# Changing an antibody Fv against an archaeal Lrp/AsnC family transcriptional regulator

Target sequence: MVVGYILIKTEAAKEHSVYERLKHIEEVVEVHALFGEYDFIVKLEAEDFNKLGEIVVDKIRAIDGVKDTETLTGPDTLSF

Starting Fv, numbered sequentially along each chain: VH: EVKLEESGGGLVQPGGSMKLSCAASGFTRRLRFIDWVRQSPEKGLEWVAEIAHKSFGLAIHYAESVKGRFTVSRDDSKSSVYLQMNSLRAEDTGIYYCSGFVLKYWGQGTLVTVSA VL: QVVLTQSPGIMSASPGEKVTITCSASSSLEELYWFQQKPGTSPKLWIYSINKLASGVPARFRGSGSGTSYSLTISRMEAEDAATYYCQQSDDLPYTFGGGTKLEIK

The two are predicted to dock like this:
């Protein structure tokens, strides 16, 4: 299982409707509202990175009112 | 499999109180949203309340008809959501369902009868 | 709040007949859902996102529509399809349901 964080920019006046659509995506495990350029950051859990990419393209970017997304992923463990 | 089970319904007098429970099993870590929906012959299906997990802002929302009288709460250690109903009225009579994943999964319902 | 008006309230259909149930919304929707309910049971999600069938729903069911006008269609009525069907919106709180269409078999 892999984790991704997706920054979501919405079209004006579409923030609420996008949030309601995000609630229906089973792989979305956290949703937080943001101030600034992006309107939401969501945490995705997926089986692997290929599945994660499919969720972003097919489920998140497909939402009416989603203007842009940025996908952030990292290693499974931290090595500092 | 996700299973939801309501309990706590019964007969209550107008002005009385009652607490309903919704126990979840299966995908308990995925109790992101639990909604209460009631059904009566007069009003059909009517959404009552929603409680979100804190990872979705711990938002709580109520239908205007129950605001101030009903309180929804959750106990994640017991995989349960509760509906505290106060100042009950005859028009609150109906079958109360809990539903998960934004109305995707439904319990069997528990009957609440508010009658003198 | 968004009012959903279903038509007809009750209808009958013979086996093999095409059935169409409509749902009209008081304001434009992005998404619409359909539920099936049989007596003594809870509602079941039947069609989601306007036109996508829930798991286990027979392929003879179809959802369609946009804006304020939506339909549920059964291409060939079967006895097991007799039930009450509700449309439902989750675009905005409070979530609202249509009044239901009771579908009977002749």
């Amino acid at each position: 299982m892999v984790v991704g964080y997706i920054l979501i920019k919405t079209e004006a006046a579409k923030e609420h409707s996008v949030y309601e659509r995000l609630k229906h995506i089973e792989e979305v495990v956290e949703v937080h509202a943001l101030f600034g350029e992006y309107d939401f950051i969501v945490k995705l859990e997926a089986e692997d990175f290929n599945k994660l990419g499919e969720i972003v393209v097919d489920k998140i970017r497909a939402i009416d009112g989603v203007k842009d997304t940025e996908t952030l992923t990292g290693p499974d463990t931290l090595s500092f | 499999e996700v299973k939801l089970e309501e309990s706590g319904g019964g007969l209550v007098q107008p002005g009385g109180s009652m607490k309903l429970s919704c126990a979840a099993s299966g995908f308990t870590r995925r109790l992101r949203f639990i909604d209460w929906v009631r059904q009566s012959p007069e009003k059909g299906l009517e959404w009552v309340a929603e409680i979100a997990h804190k990872s979705f802002g711990l938002a709580i929302h109520y239908a205007e008809s129950v605001k101030g009288r009903f309180t929804v709460s959750r106990d994640d250690s017991k995989s349960s959501v509760y509906l505290q109903m106060n100042s009950l009225r005859a028009e609150d009579t109906g079958i109360y369902y809990c539903s998960g994943f934004v109305l995707k999964y439904w319990g069997q319902g528990t009957l609440v009868t508010v009658s003198a | 709040q968004v009012v959903l008006t279903q038509s007809p309230g009750i209808m009958s259909a013979s086996p093999g007949e095409k059935v169409t149930i409509t749902c009209s919304a008081s304001s434009s929707l992005e998404e619409l859902y359909w539920f099936q309910q049989k007596p003594g049971t809870s509602p079941k999600l039947w069609i989601y996102s306007i036109n996508k069938l829930a798991s286990g729903v027979p392929a003879r069911f179809r959802g369609s529509g946009s804006g304020t006008s939506y339909s549920l269609t059964i291409s060939r009525m079967e006895a097991e399809d007799a039930a009450t069907y509700y449309c439902q919106q989750s675009d905005d709180l409070p979530y609202t349901f249509g009044g239901g269409t009771k579908l009977e078999i002749k």

All structures and binding outcomes here are computed, not measured.

## VH R32N and VL K52N

Q: True or false: these changes cost the starting design some predicted binding.

A: False; it is retained. VH Arg32 hydrogen-bonds to the backbone of target Glu26 and Val28, and the shorter Asn keeps the Val28 bond. VL position 52 makes no lasting contact either way. The starting design stays.

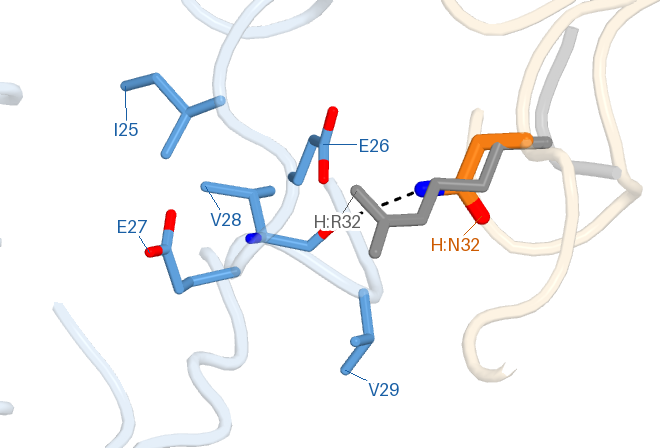
VH R32N near target Glu26, Val28 and Val29, with the old side chain gray, the new one orange and target residues blue. Here and below, any dashes link polar atoms that lie close in one sampled model; the description keeps to bonds found in a majority of the models.

## VH R30K and VL Y33M

Q: Does this mutant improve predicted binding?

A: No, it is neither better nor worse, and is dropped. VH Lys30 forms a salt bridge with target Glu26, which Arg only grazes. VL Met33 loses Tyr's hydrogen bonds to target Arg21 and His24. Gain and loss may cancel.

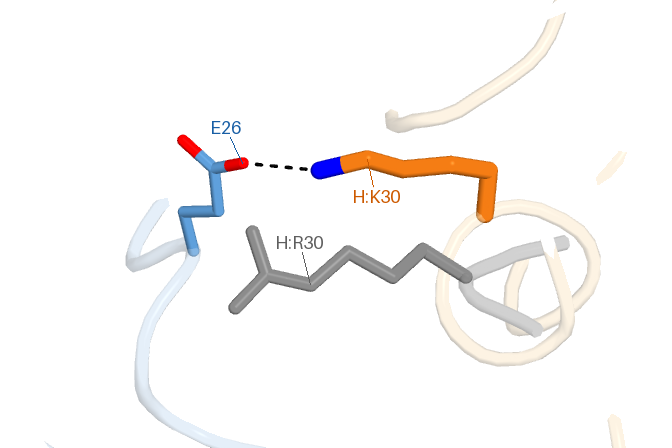
VH R30K beside target Glu26.

## VH F33K and VL D91S

Q: A colleague expects this mutant to bind more poorly. Do the predictions agree?

A: Yes, far more poorly, and it cannot be placed reliably. VH Phe33 rests against target Tyr19 and Lys23, where another lysine could be repelled. VL Ser91 lacks the charge that pairs Asp with target Arg21. Either change could be responsible.

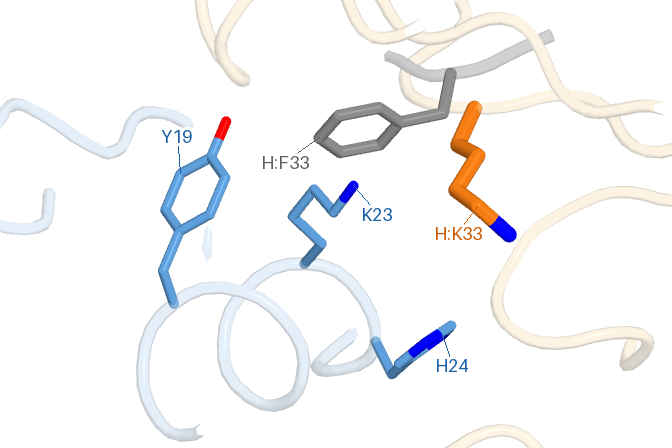
VH F33K near target Tyr19, Lys23 and His24.

## VH R32K and VH Y105H

Q: Is this mutant predicted to bind better or worse than the starting design?

A: About the same, so neither change is kept. Like Arg, VH Lys32 donates hydrogen bonds to the target backbone, here at Ile25, Glu26 and Val28. VH His105 gives up only a faint contact with target Glu26.

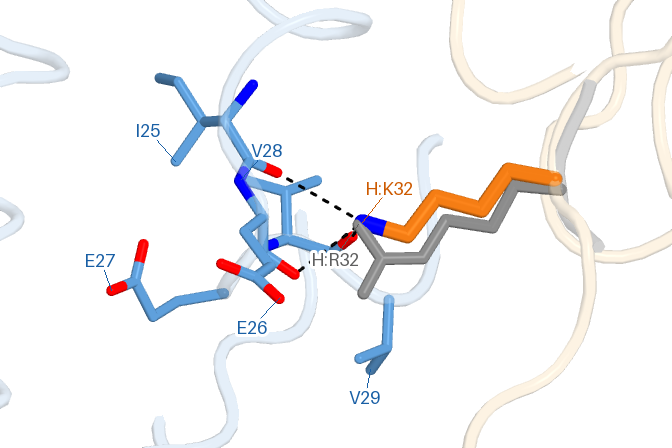
VH R32K beside target Ile25 to Val29.

## VH R32P

Q: Would predicted binding be weaker or stronger?

A: Much weaker, with no dependable binding position. Arg, Asn and Lys at VH position 32 all hydrogen-bond to the backbone of target Val28. Proline has no donor and may also distort CDR-H1.

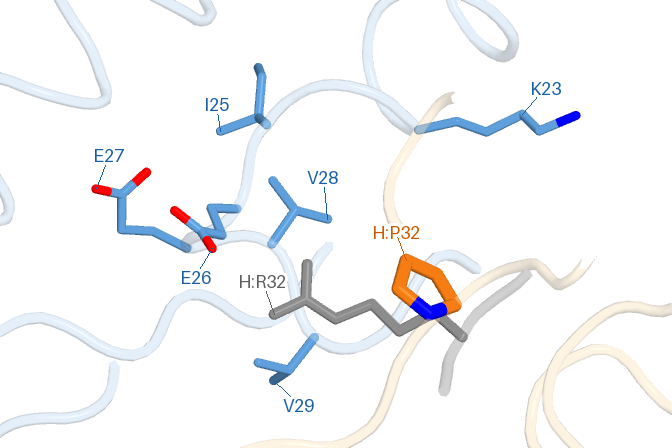
VH R32P laid onto the earlier design's pose, near target Glu26, Val28 and Val29.

## VH R32N, VH F56W and VL E30Y

Q: Following these changes, how does predicted binding compare?

A: It is better, making this the best design so far. VH Trp56 keeps Phe's contacts with target Val28 and Val31, and its larger ring lies against Tyr19, Leu22 and Lys23 instead of Val29 and Glu30. VL Tyr30 replaces a like-charge encounter with target Asp64 by a hydrogen bond. VH Asn32 again bonds to target Val28. Broader hydrophobic contact and relieved repulsion are plausible causes, but neither is isolated.

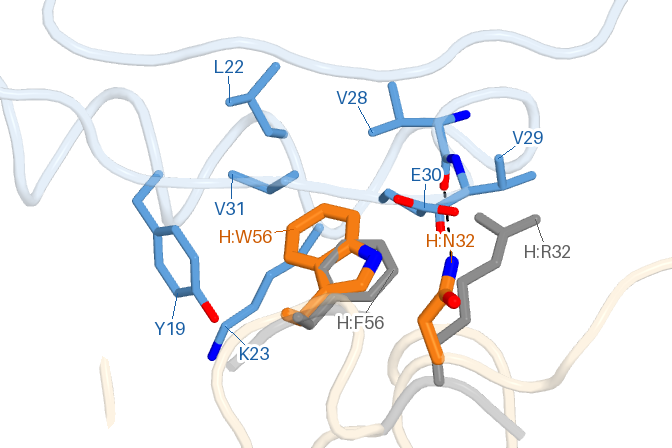
VH F56W and R32N near target Tyr19, Leu22, Lys23, Val28 and Val31.

## VH S55T and VH Y105R

Q: True or false: these changes cost the best design so far some predicted binding.

A: False; it gains, and both carry forward. VH Thr55 keeps Ser's hydrogen bonds to the backbone of target Val29 and Val31, and its contact with Glu30. VH Arg105 loses Tyr's slight touch on target Glu26. Elsewhere, VH Lys104 moves from target Glu26 to His24, and VL Asp92 gains a bond to target His16. The changed residues' own contacts do not explain the gain.

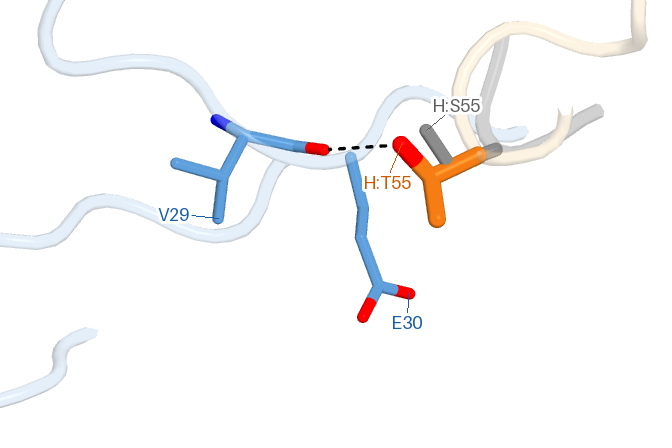
VH S55T beside target Val29 and Glu30.

## VH R29G and VH W56N

Q: Does this mutant represent a predicted improvement?

A: No, a large regression, with its placement uncertain. VH Gly29 removes the side chain lying along target Glu26 and Glu27. VH Asn56, small and polar, probably cannot cover the hydrophobic patch around target Leu22, Val28 and Val31 as Trp does.

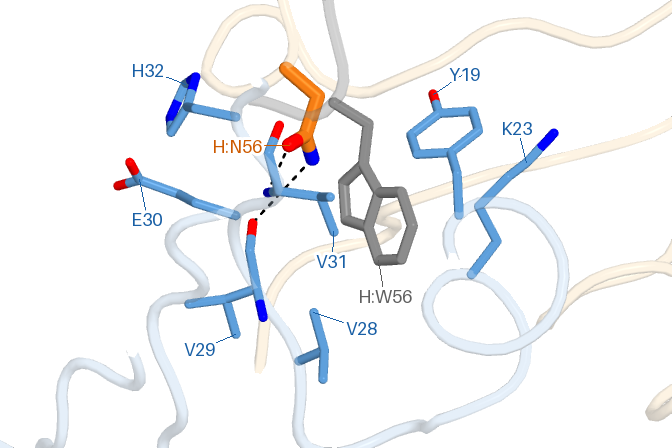
VH W56N near target Tyr19, Lys23, Val28 and Val31.

## VH E50R and VL D92R

Q: My colleague thinks this mutant binds more poorly. Is that the prediction?

A: Yes, by a wide margin, and no reliable complex emerges. VH Glu50 forms a salt bridge with target Lys23, which Arg would be expected to repel. VL Asp92 hydrogen-bonds to target His16 but sits near Glu20, so Arg might have suited that neighbor. Any such benefit fails to rescue the pair.

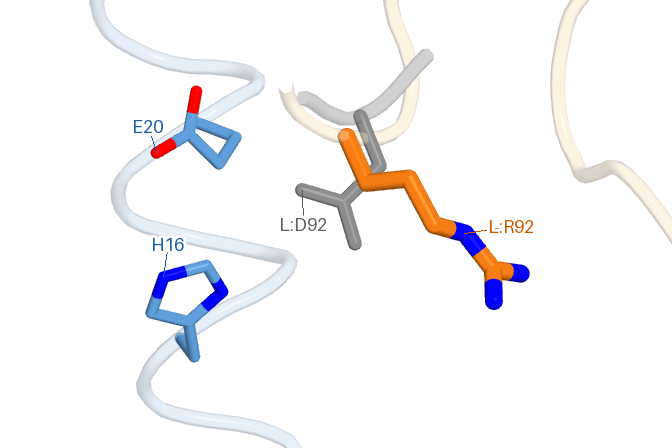
VL D92R near target His16 and Glu20.

## VL S90L and VL D91N

Q: Would predicted binding be better or worse than for the best design so far?

A: Worse. VL Leu90 leans on target His24 and keeps its backbone bond there, but loses the one to Arg21. Neutral VL Asn91 gives up the salt bridge with target Arg21 and only brushes Glu20. Loosening the hold on Arg21 probably hurts.

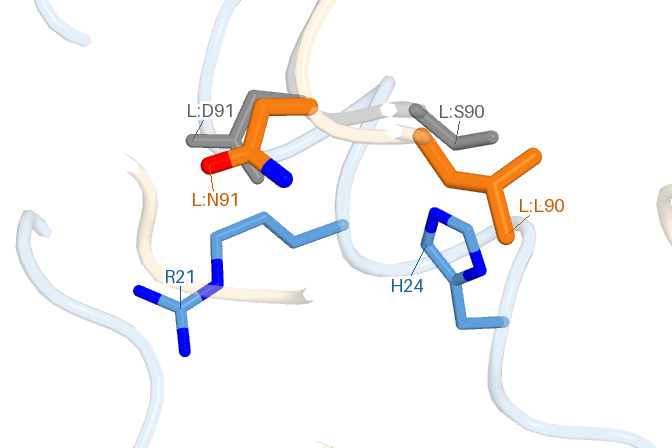
VL S90L and D91N near target Arg21 and His24.

## VL K52N

Q: On its own, would this change weaken or strengthen predicted binding?

A: Probably neither, and it is not kept. Neither Lys nor Asn at this CDR-L2 position holds a contact with the target, which fits the unchanged result.

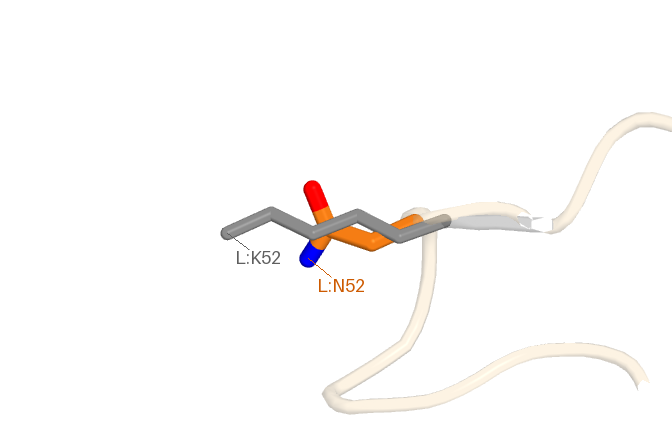
VL K52N, with no target residue close enough to draw.

## VH N32V and VH F101R

Q: Following these changes, how does modelled binding compare with the best design so far?

A: It is far worse. VH Val32 cannot make Asn's hydrogen bond to the backbone of target Val28. VH Arg101 keeps Phe's contact with target Glu26 and bonds to the Ile25 and Val28 backbone, yet this does not compensate. The result fits a need for a side-chain donor at VH position 32, though Arg101 may share the blame.

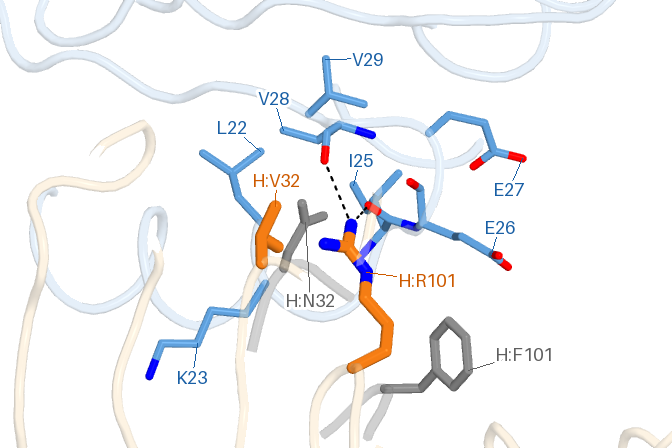
VH F101R and N32V near target Ile25, Glu26, Val28 and Val29.

## VH R30S and VL Y30S

Q: True or false: these changes cost some predicted binding.

A: True. VL Tyr30 lies against target Arg21 and VH Arg30 skims target Val29, while neither serine holds a contact. Losing the aromatic ring may matter more, though the changes are not separated.

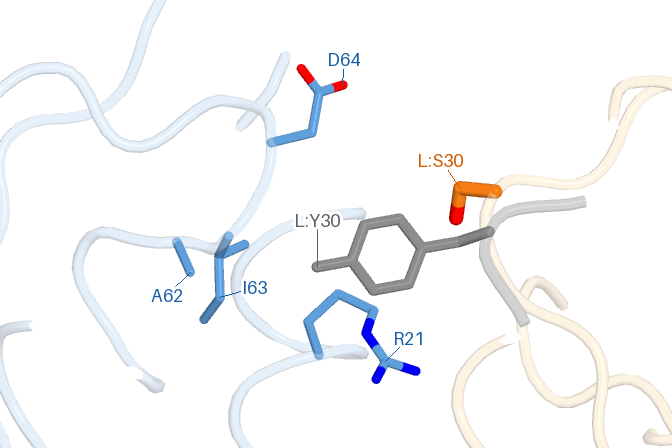
VL Y30S near target Arg21 and Asp64.

## VH L31P and VH F101Y

Q: Is this mutant a predicted improvement?

A: Yes, and it becomes the best design so far. VH position 31 stays off the target, and VH Tyr101 meets target Glu26 as Phe does. Elsewhere, VH Arg29 gains a salt bridge with target Glu45, and VL Tyr30 regains a hydrogen bond to target Asp64. Proline might stiffen CDR-H1 helpfully, but that is inference.

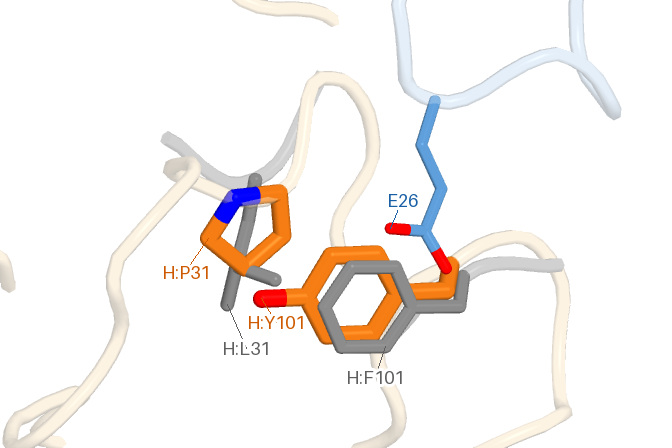
VH F101Y and L31P, with target Glu26.

## VH R29A, VH Y101N and VL Y30N

Q: Is my colleague right to expect poorer binding from this mutant?

A: Yes, it is predicted to be far poorer. VH Ala29 loses Arg's contacts with target Glu26, Glu27 and Glu45. VL Asn30 scarcely reaches the target, whereas Tyr spans its Arg21 and Asp64. VH Asn101 adds a hydrogen bond to target Glu26, apparently too little to offset shrinking these side chains.

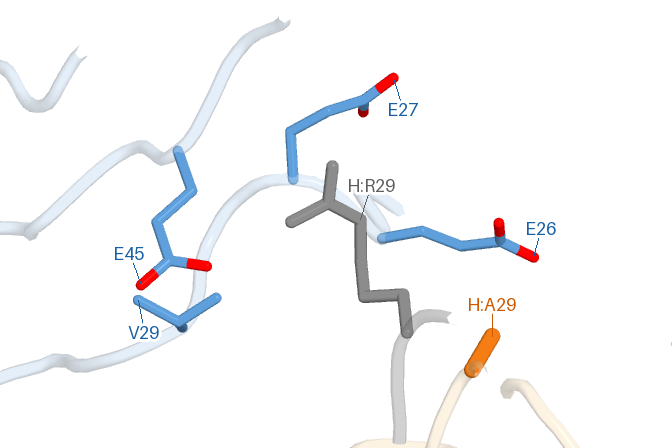
VH R29A near target Glu26, Glu27 and Glu45.

## VH L58G

Q: Is this mutant predicted to bind better or worse than the best design so far?

A: Better, and the change is kept. Neither Leu nor Gly here stays in touch with the target, so contacts do not explain it. Glycine may let CDR-H2 settle more easily around VH Thr55 and Trp56.

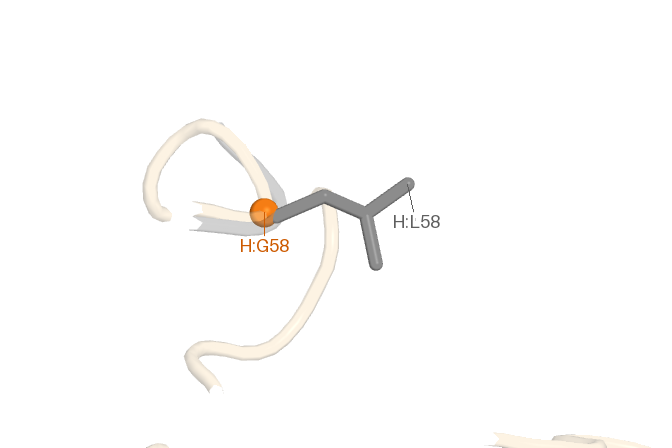
VH L58G, with no target residue close enough to draw.

## The resulting design

The L58G mutant is the overall best, with a confidently modelled interface and far better predicted binding than the start. It carries VH L31P, R32N, S55T, F56W, L58G, F101Y and Y105R, plus VL E30Y.

Its sequence: VH: EVKLEESGGGLVQPGGSMKLSCAASGFTRRPNFIDWVRQSPEKGLEWVAEIAHKTWGGAIHYAESVKGRFTVSRDDSKSSVYLQMNSLRAEDTGIYYCSGYVLKRWGQGTLVTVSA VL: QVVLTQSPGIMSASPGEKVTITCSASSSLYELYWFQQKPGTSPKLWIYSINKLASGVPARFRGSGSGTSYSLTISRMEAEDAATYYCQQSDDLPYTFGGGTKLEIK

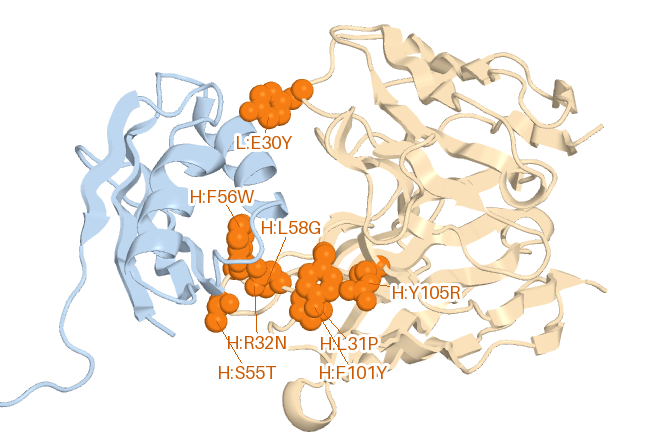
The final complex, with the target pale blue, the binder pale orange and side chains that differ from the start as orange spheres.

## What this target wants

The predictions favor a large aromatic at VH position 56, against target Tyr19, Leu22, Lys23, Val28 and Val31. They favor hydrogen-bond donors for the neighboring target backbone: Asn, Arg or Lys at VH position 32, and a hydroxyl side chain at VH position 55.

Charges in the preferred design are complementary: VH Arg29 meets target Glu45, VH Glu50 meets target Lys23, and VL Asp91 meets target Arg21. Aromatics complete the interface, with VH Phe33 on target Lys23, VH Tyr101 on target Glu26, and VL Tyr30 across target Arg21 and Asp64.

The predictions argue against proline at VH position 32. Less certainly, because these changes come in combinations, they discourage valine there, positive charge facing target Lys23, removing the acid at VL position 91, and shrinking VH Arg29, VH Trp56 or VL Tyr30. Positions off the interface can still matter, as VH Gly58 suggests.